The target was a DUF2796 domain-containing protein from Betaproteobacteria. Its site lay mostly on β-strands, where a glutamate-rich surface adjoined a patch of small, nonpolar residues. All structures and outcomes here were computed predictions, and none came from an assay.

Target sequence: MKQRTVALAMLLSASTAFAQHLPHEHGVAELRVAIAGNTLQIEFESPLDNLVGFEHAPRSDAERMALAQAEVILKGVERIVTLPAKAACAVLRTELEQPFAESSAGNDSGHAEMSVVHTLQCATPSALTGLEVRLFEQFPRIREIRAERASPRGQVAAKLTPKQRMLSL

Starting design, a 67-residue minibinder: MSDELLDAMIELVRAVLRYLRARQQHSGGIPYSERRIDRRARFLLFVLLSELEEERERRRRRRRRRR

The predicted pose of the binder on its target:
């Protein structure tokens, strides 16, 4: 029996506990990539400091501009990764979350994070052999990205750095 | 596991994903920490769904070859 079929119930319980103790490490971000059929999902998550250099609600025009620029970068999938052209992927949906949006008002002071999820449909998913992150050039404060890939071929974890920007898919 | 159980598991995971998406779309005021938990759950359930659907496709290919 595969342990993953039991994980659904445990996942829901464990997610609550993990939220209380999730690491918040400056210089480190997370990337999660999943391939299912013709669907590619790319999720990026990072402490806000890595993206803009502060972790509080913006207090100046310069800080508001830095936050807006980070949002523009993250909303462009082509700005954060390069995918094989042969896969012929098109963005279906982009979902950005930030700690200071109206829906997040009221609690998570002291630590702030941003995330984006890009959902793409790829005409030739067999061509998805790898991706290159462009996140280090966009956000120089990031030193390491902890990456996970899940696909029909299995699951892989990898550490990406400015010198090793390729994630095998 | 039986084909019937596999099909039921796929439908269960799909239903949970539908619920989490609806919760995201209709839930202004959900704290960021809860939305973060929901995001991680959606990712892992998407992975599980991918594995279950691949297993179902493998079984369908095996049945076609036996004919």
């Amino acid at each position: 029996m595969k342990q993953r079929t039991v994980a659904l119930a445990m996942l829901l319980s464990a997610s609550t506990a993990f939220a209380q103790h999730l690491p918040h490490e400056h210089g480190v971000a997370e990337l999660r990539v999943a391939i299912a059929g013709n669907t590619l999902q790319i999720e990026f998550e990072s402490p806000l400091d890595n993206l803009v250099g502060f972790e509080h609600a913006p207090r100046s025009d310069a800080e508001r501009m830095a936050l807006a620029q980070a949002e523009v970068i993250l909303k462009g999938v082509e700005r954060i990764v390069t995918l094989p052209a042969k896969a012929a992927c098109a963005v279906l949906r982009t979902e950005l979350e930030q700690p200071f949006a109206e829906s997040s008002a009221g609690n998570d002071s002291g630590h702030a994070e941003m995330s984006v999820v890009h959902t793409l449909q790829c005409a030739t998913p067999s061509a998805l052999t790898g991706l290159e992150v462009r996140l280090f050039e966009q956000f120089p404060r990031i030193r390491e990205i902890r990456a996970e890939r899940a696909s029909p071929r299995g699951q892989v974890a990898a550490k990406l750095t400015p010198k090793q920007r390729m994630l095998s898919l | 596991m039986s084909d019937e159980l596999l099909d039921a598991m796929i439908e269960l995971v799909r239903a949970v994903l539908r619920y989490l998406r609806a919760r995201q779309q209709h839930s202004g005021g959900i704290p960021y920490s809860e939305r973060r938990i929901d995001r991680r759950a959606r990712f892992l359930l998407f992975v599980l769904l991918s594995e279950l659907e691949e297993e179902r496709e493998r079984r369908r290919r095996r049945r076609r070859r036996r004919r």

The binder met the target mainly through its second helix. Early in that helix, Arg35, Arg36 and Arg39 formed salt bridges with target glutamates. Farther along, Phe43 lay against the target's Arg32, while the binder's Phe46, Val47 and Ser50 covered the patch around target Ala34, Ala36 and Ala150. Each candidate was made from the running best and compared with it, beginning with this design.

Ile30→Thr was predicted to bind about as well as the starting design. In the loop between the binder's helices, Ile30 had only grazed target Ser103, and the smaller, polar threonine found no lasting partner. The pose shifted, but there had apparently been little to lose at this position.

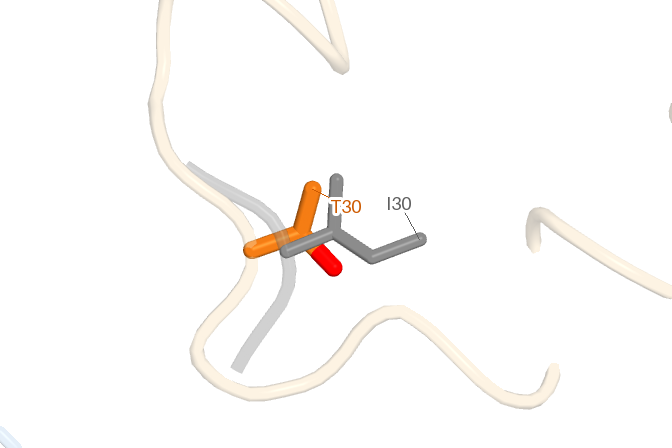
Ile30→Thr, with the old binder overlaid on the new pose, the old side chain gray and the new one orange; target residues, blue in close-ups, were too distant to draw. These views use one predicted model apiece and draw its polar contacts as dashes; a bond that most other predictions lack is treated as absent in the text.

Val13→Met + Arg39→Glu + Leu45→Gly + Glu51→Ala was expected to be a weaker binder. It could not be placed reliably on the target. Binder Arg39 had paired with target Glu43, Glu45 and Glu97, so a negative charge there probably met repulsion. The other positions had made little or no contact, though glycine could also have loosened the second helix, and the effects could not be separated.

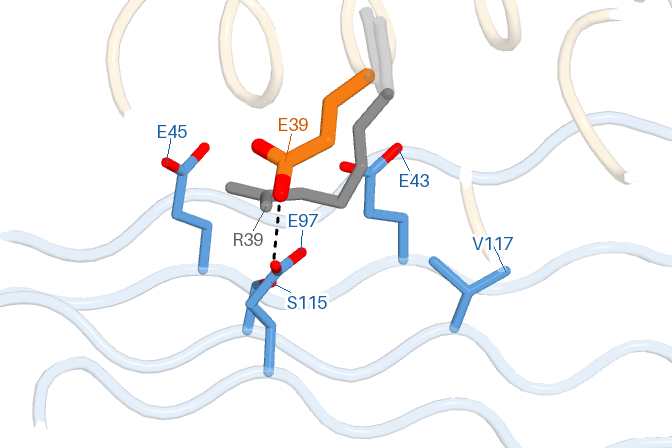
Arg39→Glu among the target's Glu43, Glu45, Glu97, Ser115 and Val117.

Glu54→Ile was about as likely to bind as the running best, by the model. Glu54, late in the binder's second helix, had rested against target Pro152. The candidate's pose was uncertain, so contacts could not explain the tie.

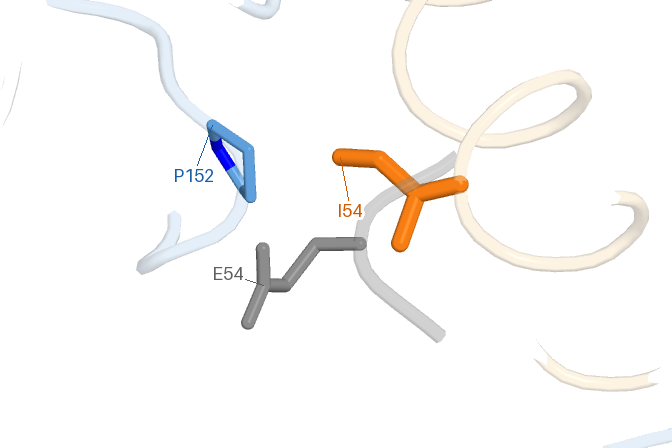
Glu54→Ile beside the target's Pro152.

Val47→Ala left predicted binding essentially unchanged. Valine had packed against target Ala150, whereas the shorter alanine only brushed that residue and Gln155. New packing elsewhere, including binder Phe43 on target Glu148, may have compensated. The starting design remained the running best.

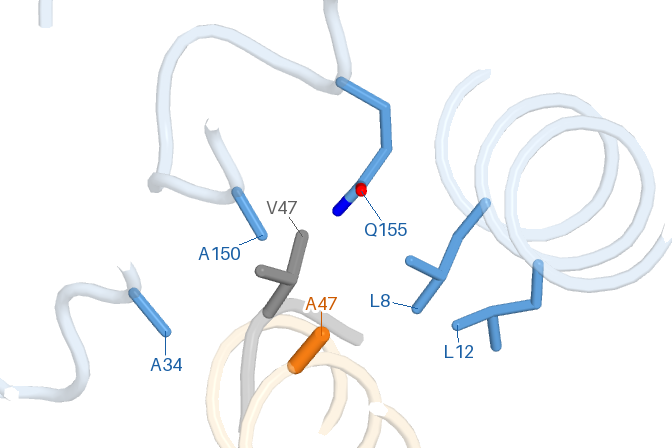
Val47→Ala with target residues including Ala34, Ala150 and Gln155.

Gln24→Ala was predicted to bind better and became the running best. This first-helix glutamine had leaned on target Glu95, while alanine just reached target Glu97. The binder shifted, gaining salt bridges from its Arg36 to target Glu30 and from its Arg39 to target Glu113, although its Arg35 lost the bridge to target Glu97. Removing bulk may have let the second helix settle more favorably on the acidic surface.

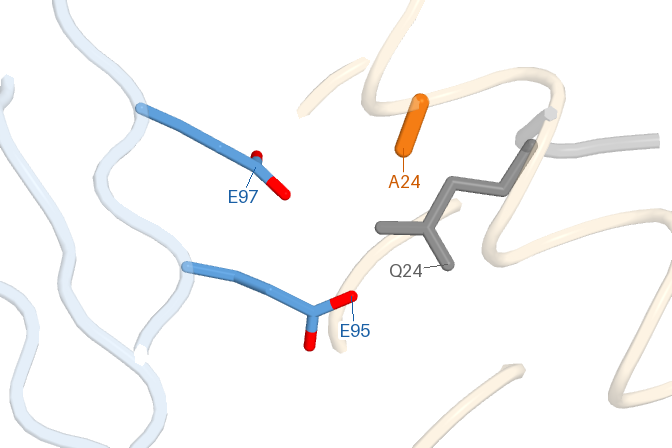
Gln24→Ala near the target's Glu95 and Glu97.

Arg21→Tyr + Tyr32→Trp was less likely to bind, by the model, and was set aside. In the binder's first helix, Arg21 had hydrogen-bonded to target Gln41 while sitting near the like charge of target Arg93. Binder Tyr32, at the start of the second helix, had touched target Ala112. No dependable pose emerged to show what the new rings did, leaving the decline unexplained.

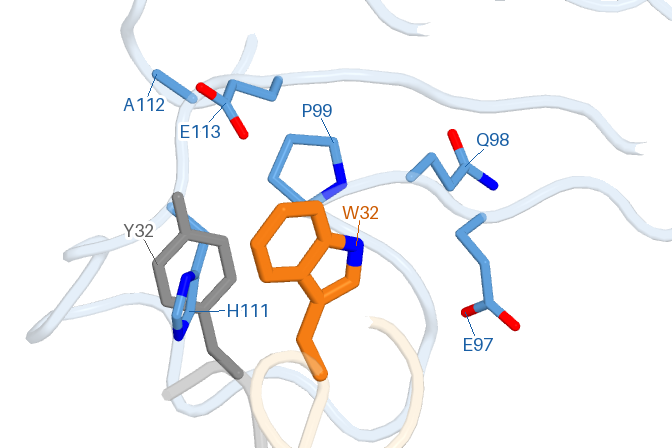
Tyr32→Trp with the target's Glu97, Gln98, Pro99, His111, Ala112 and Glu113.

Tyr32→Phe was expected to be neither a stronger nor a weaker binder. Without its hydroxyl, the ring kept contact with target Ala112 and also met His111 and Glu113, while binder Arg39 lost its hydrogen bond to target Ser115. The hydroxyl appeared dispensable in this setting.

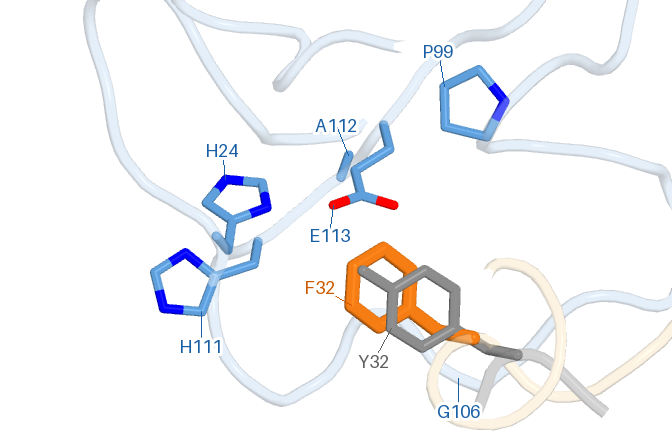
Tyr32→Phe with target residues including His111, Ala112 and Glu113.

Arg39→Tyr was predicted to bind far worse. In the running best, this arginine had formed salt bridges with target Glu45, Glu97 and Glu113 and a hydrogen bond with Ser115. With tyrosine, the binder had no well-defined placement. A rigid, neutral ring presumably could not stand in for a flexible, positive side chain amid those carboxylates, and here the loss traced to a single replacement.

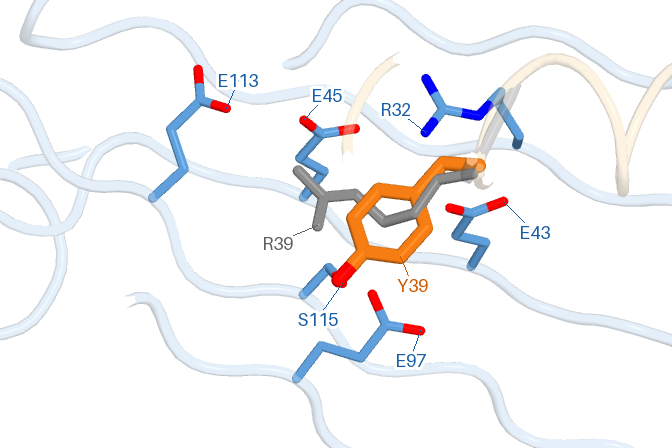
Arg39→Tyr overlaid on the earlier pose, with the target's Arg32, Glu43, Glu45, Glu97, Glu113 and Ser115.

With Gly28→Arg, the candidate was no more or less likely to bind, by the model. The loop glycine had made no stable contact, and arginine reached target Glu102 to form a salt bridge. A bridge from a flexible loop may have been worth little, or been offset by the loss of the hydrogen bond between binder Arg39 and target Ser115.

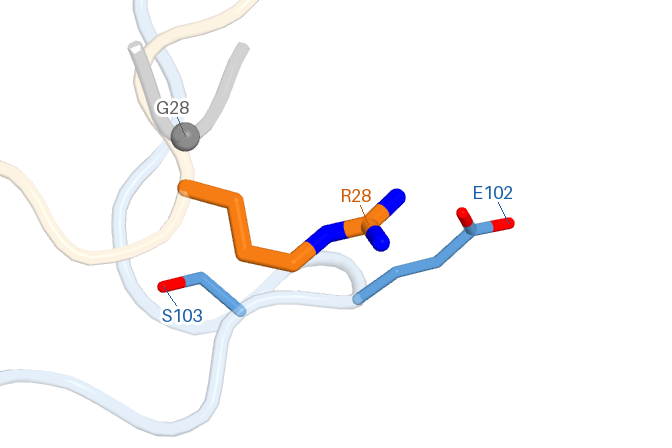
Gly28→Arg near the target's Glu102 and Ser103.

Arg39→Trp + Phe46→Thr was expected to be a much weaker binder. Its position on the target was unresolved. Tryptophan removed the charge facing the glutamates, and threonine put a small, polar group where a ring had covered target Ala34, Ala36, Thr39 and Gln41. The earlier tyrosine result suggested that losing Arg39 could have sufficed, though both replacements may have contributed.

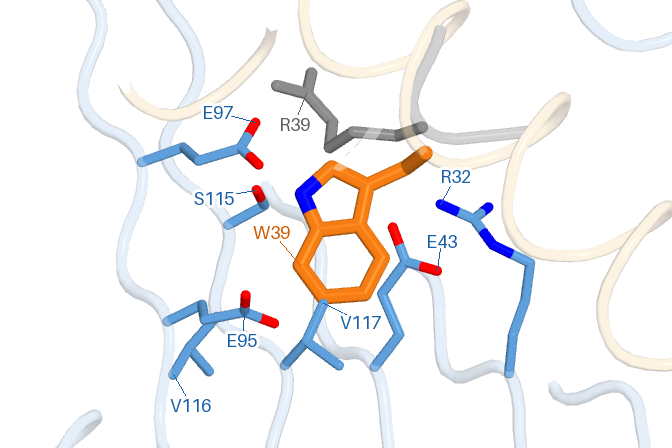
Arg39→Trp overlaid on the earlier pose, with target residues including Glu43, Glu95, Glu97 and Ser115.

Arg39→Gln + Arg40→Ile + Phe43→Trp + Leu48→Tyr was far less likely to bind, by the model. No trustworthy pose was found. Neutral side chains could not supply the salt bridges of binder Arg39, or that between binder Arg40 and target Glu148. Larger rings also replaced Phe43, which had covered target Arg32, Val33, Ala34 and Ala150, and binder Leu48, which had touched target Leu8. Lost charge and crowding were both plausible causes.

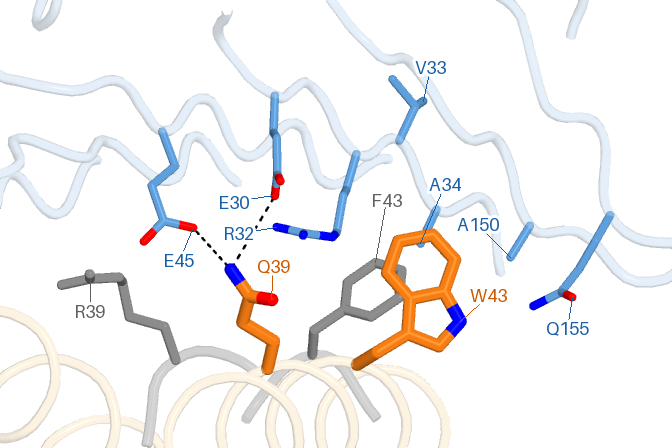
Phe43→Trp and Arg39→Gln with target residues including Glu30, Arg32, Ala34, Glu45 and Ala150.

Arg36→Lys + Leu44→Arg was predicted to bind much like the running best and was not kept. In a shifted pose, lysine preserved the salt bridges to target Glu45 and Glu113 but not the one to Glu30. Binder position 44, midway along the second helix, traded packing against target Leu12 and Ser15 for a salt bridge with target Glu148. Gains and losses may have balanced.

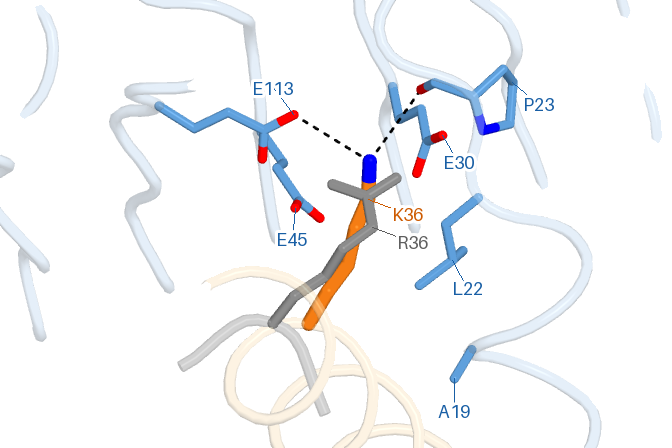
Arg36→Lys with target residues including Leu22, Glu30, Glu45 and Glu113.

Arg21→Tyr + Tyr32→Trp + Leu44→Arg + Val47→Ala was expected to be a stronger binder, and these replacements joined Ala24 in the running best. Binder Tyr21 kept the hydrogen bond to target Gln41 and lay against target Arg93 without the former charge repulsion. Trp32 spread over target Glu97, Gln98 and Glu113. Binder Arg44 paired with target Glu148 and touched Phe18, while binder Ala47 made only glancing contact. As the pose moved, the binder's Arg35 regained its bridge to target Glu97, and its Arg39 exchanged target Glu113 for Glu43.

The first two replacements had lowered predicted binding as a pair, and the other two had each appeared in a tied candidate. The benefit therefore seemed to depend on the combination, perhaps because the changes at positions 44 and 47 allowed a pose that suited the new rings.

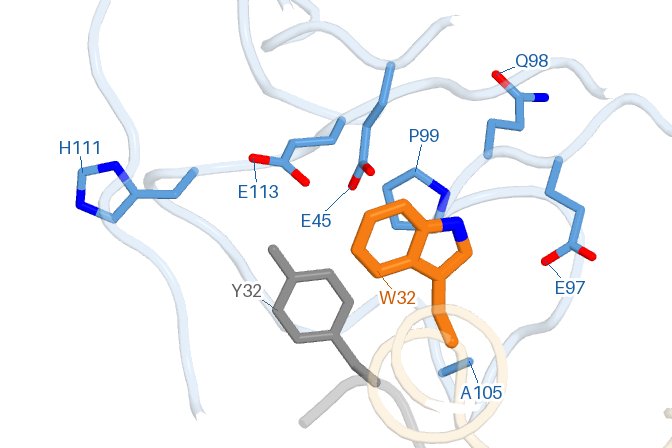
Tyr32→Trp with target residues including Glu97, Gln98, His111 and Glu113.

Arg35→Ala + Arg58→Pro was predicted to bind far worse. Binder Arg35 had bridged to target Glu97 and Glu102, which alanine could not do, and the candidate had no clear pose. Binder Arg58 had lacked a steady partner, but proline tends to break helices, so either replacement could have been responsible.

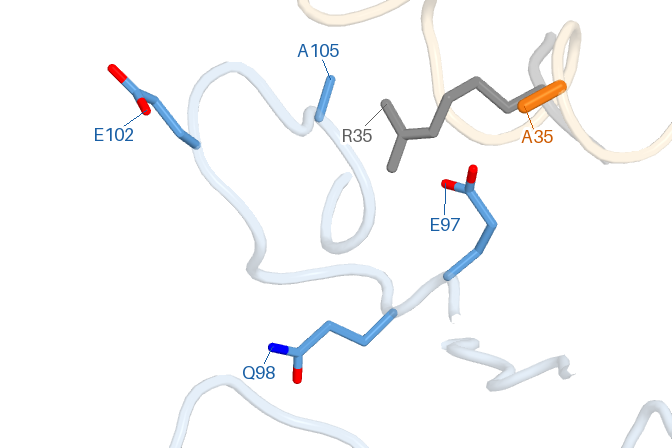
Arg35→Ala near the target's Glu97, Gln98, Glu102 and Ala105.

Ser50→Gln + Glu53→Thr made the design much less likely to bind, by the model. In the second helix, Ser50 had hydrogen-bonded to the backbone of target Ile35. The longer glutamine lay against target Ala36 and Pro152 without that bond, and the pose moved. Binder position 53 lost only a faint touch on target Ala36 and Gly37. Losing the serine's close fit seemed the likelier cause, although it was not tested alone.

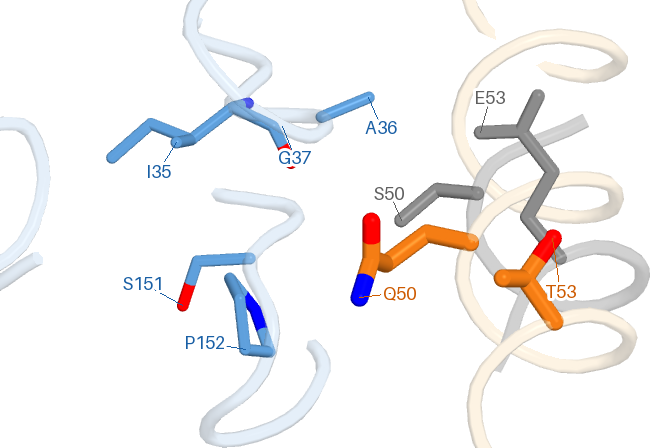
Ser50→Gln + Glu53→Thr with the target's Ile35, Ala36, Gly37, Ser151 and Pro152.

Arg36→Lys + Phe46→Leu was expected to be a much stronger binder and became the running best. Arginine had bridged to target Glu113 and merely rested on Glu45, whereas lysine formed salt bridges with both. Binder Phe46 had covered target Ala34, Ile35, Ala36 and Thr39; the smaller leucine sat on Ala34 and Gln41. Binder Ser50 also gained a hydrogen bond to the backbone of target Ser151. Leucine may have let the helix sit closer while keeping nonpolar contact, but neither replacement could be credited alone.

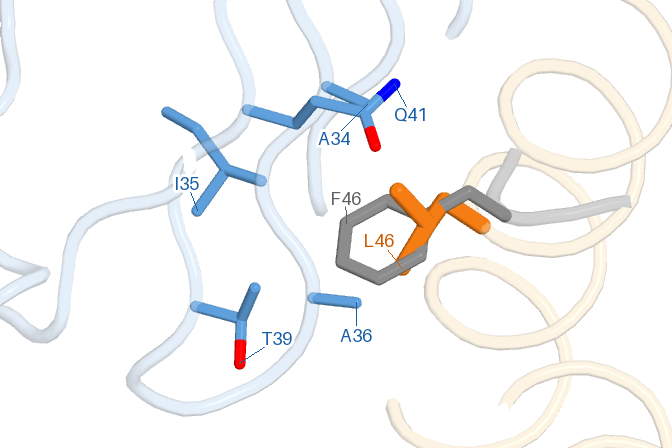
Phe46→Leu with the target's Ala34, Ile35, Ala36, Thr39 and Gln41.

Ser33→Ala + Arg40→His was predicted to bind about equally well and was not carried forward. Binder position 33 had no steady contact in either form. Binder Arg40 had paired with target Glu30 and Glu45, close to the positive charge of target Arg32. In a shifted pose, histidine hydrogen-bonded to target Arg32 and Glu45, so reduced repulsion may have made up for the lost salt bridges.

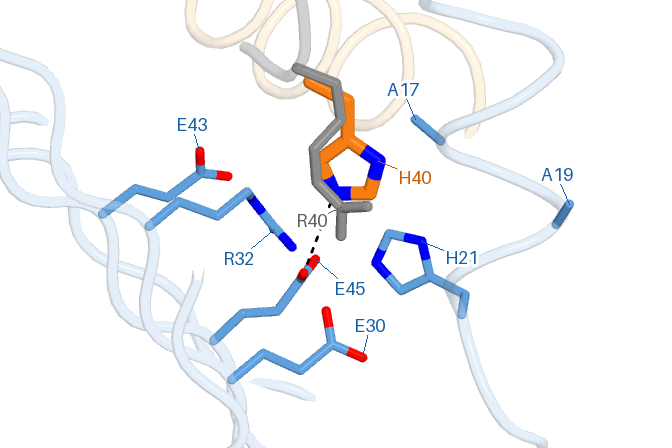
Arg40→His with target residues including Glu30, Arg32, Glu43 and Glu45.

Arg42→Met + Glu51→Asp was far less likely to bind, by the model. The complex could not be modelled with confidence. Binder Arg42 had formed a salt bridge with target Glu95, while binder Glu51 had only skimmed target Gln155. Losing the positive charge was the more obvious explanation, though aspartate, a poorer helix former than glutamate, may have added to it.

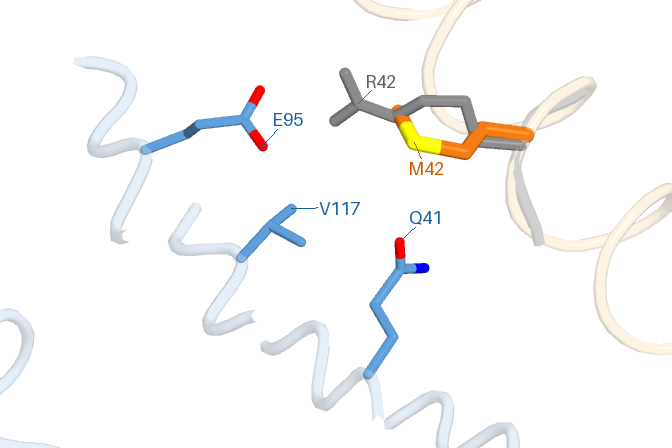
Arg42→Met overlaid on the earlier pose, with the target's Gln41, Glu95 and Val117.

The overall best design carried Arg21→Tyr + Gln24→Ala + Tyr32→Trp + Arg36→Lys + Leu44→Arg + Phe46→Leu + Val47→Ala. It was predicted to bind far better than the starting design, with a confidently modelled interface.

Final sequence: MSDELLDAMIELVRAVLRYLYARAQHSGGIPWSERKIDRRARFRLLALLSELEEERERRRRRRRRRR

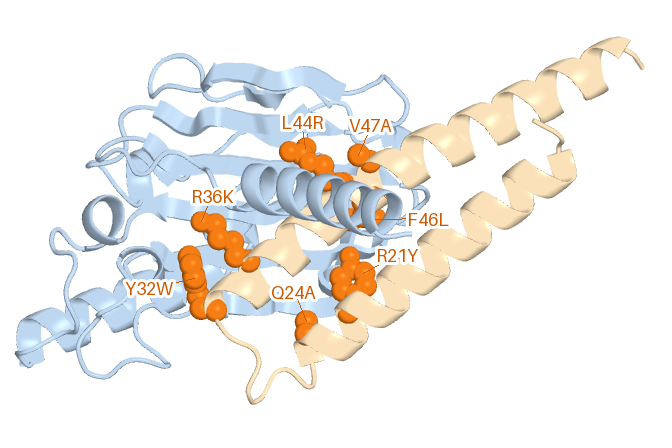
The final complex, with the target pale blue, the binder pale orange and the side chains that differed from the start as orange spheres.

The predictions favored a helix presenting a positive face to the target's glutamates. Binder Arg39, meeting target Glu43, Glu97 and Ser115, had the clearest support, since every candidate that replaced it fared worse. Around it, the binder's Arg35 paired with target Glu97 and Glu102, its Lys36 with Glu45 and Glu113, its Arg42 with Glu95, and its Arg44 with Glu148. Binder position 40, beside target Arg32, accepted arginine or a hydrogen-bonding histidine.

Over the target's alanine-rich patch, the predictions favored nonpolar packing from binder Phe43 and Leu46, with a small Ser50 bonding to the target backbone. Alanine at binder position 24 helped on its own, whereas Tyr21, Trp32 and Ala47 were favored only in a combination that included Arg44. The changes to avoid were neutral or acidic residues at binder position 39 and, on the evidence of combined replacements only, loss of charge at 35 or 42, a small polar residue at 46, a longer side chain at 50, and glycine or proline within the second helix.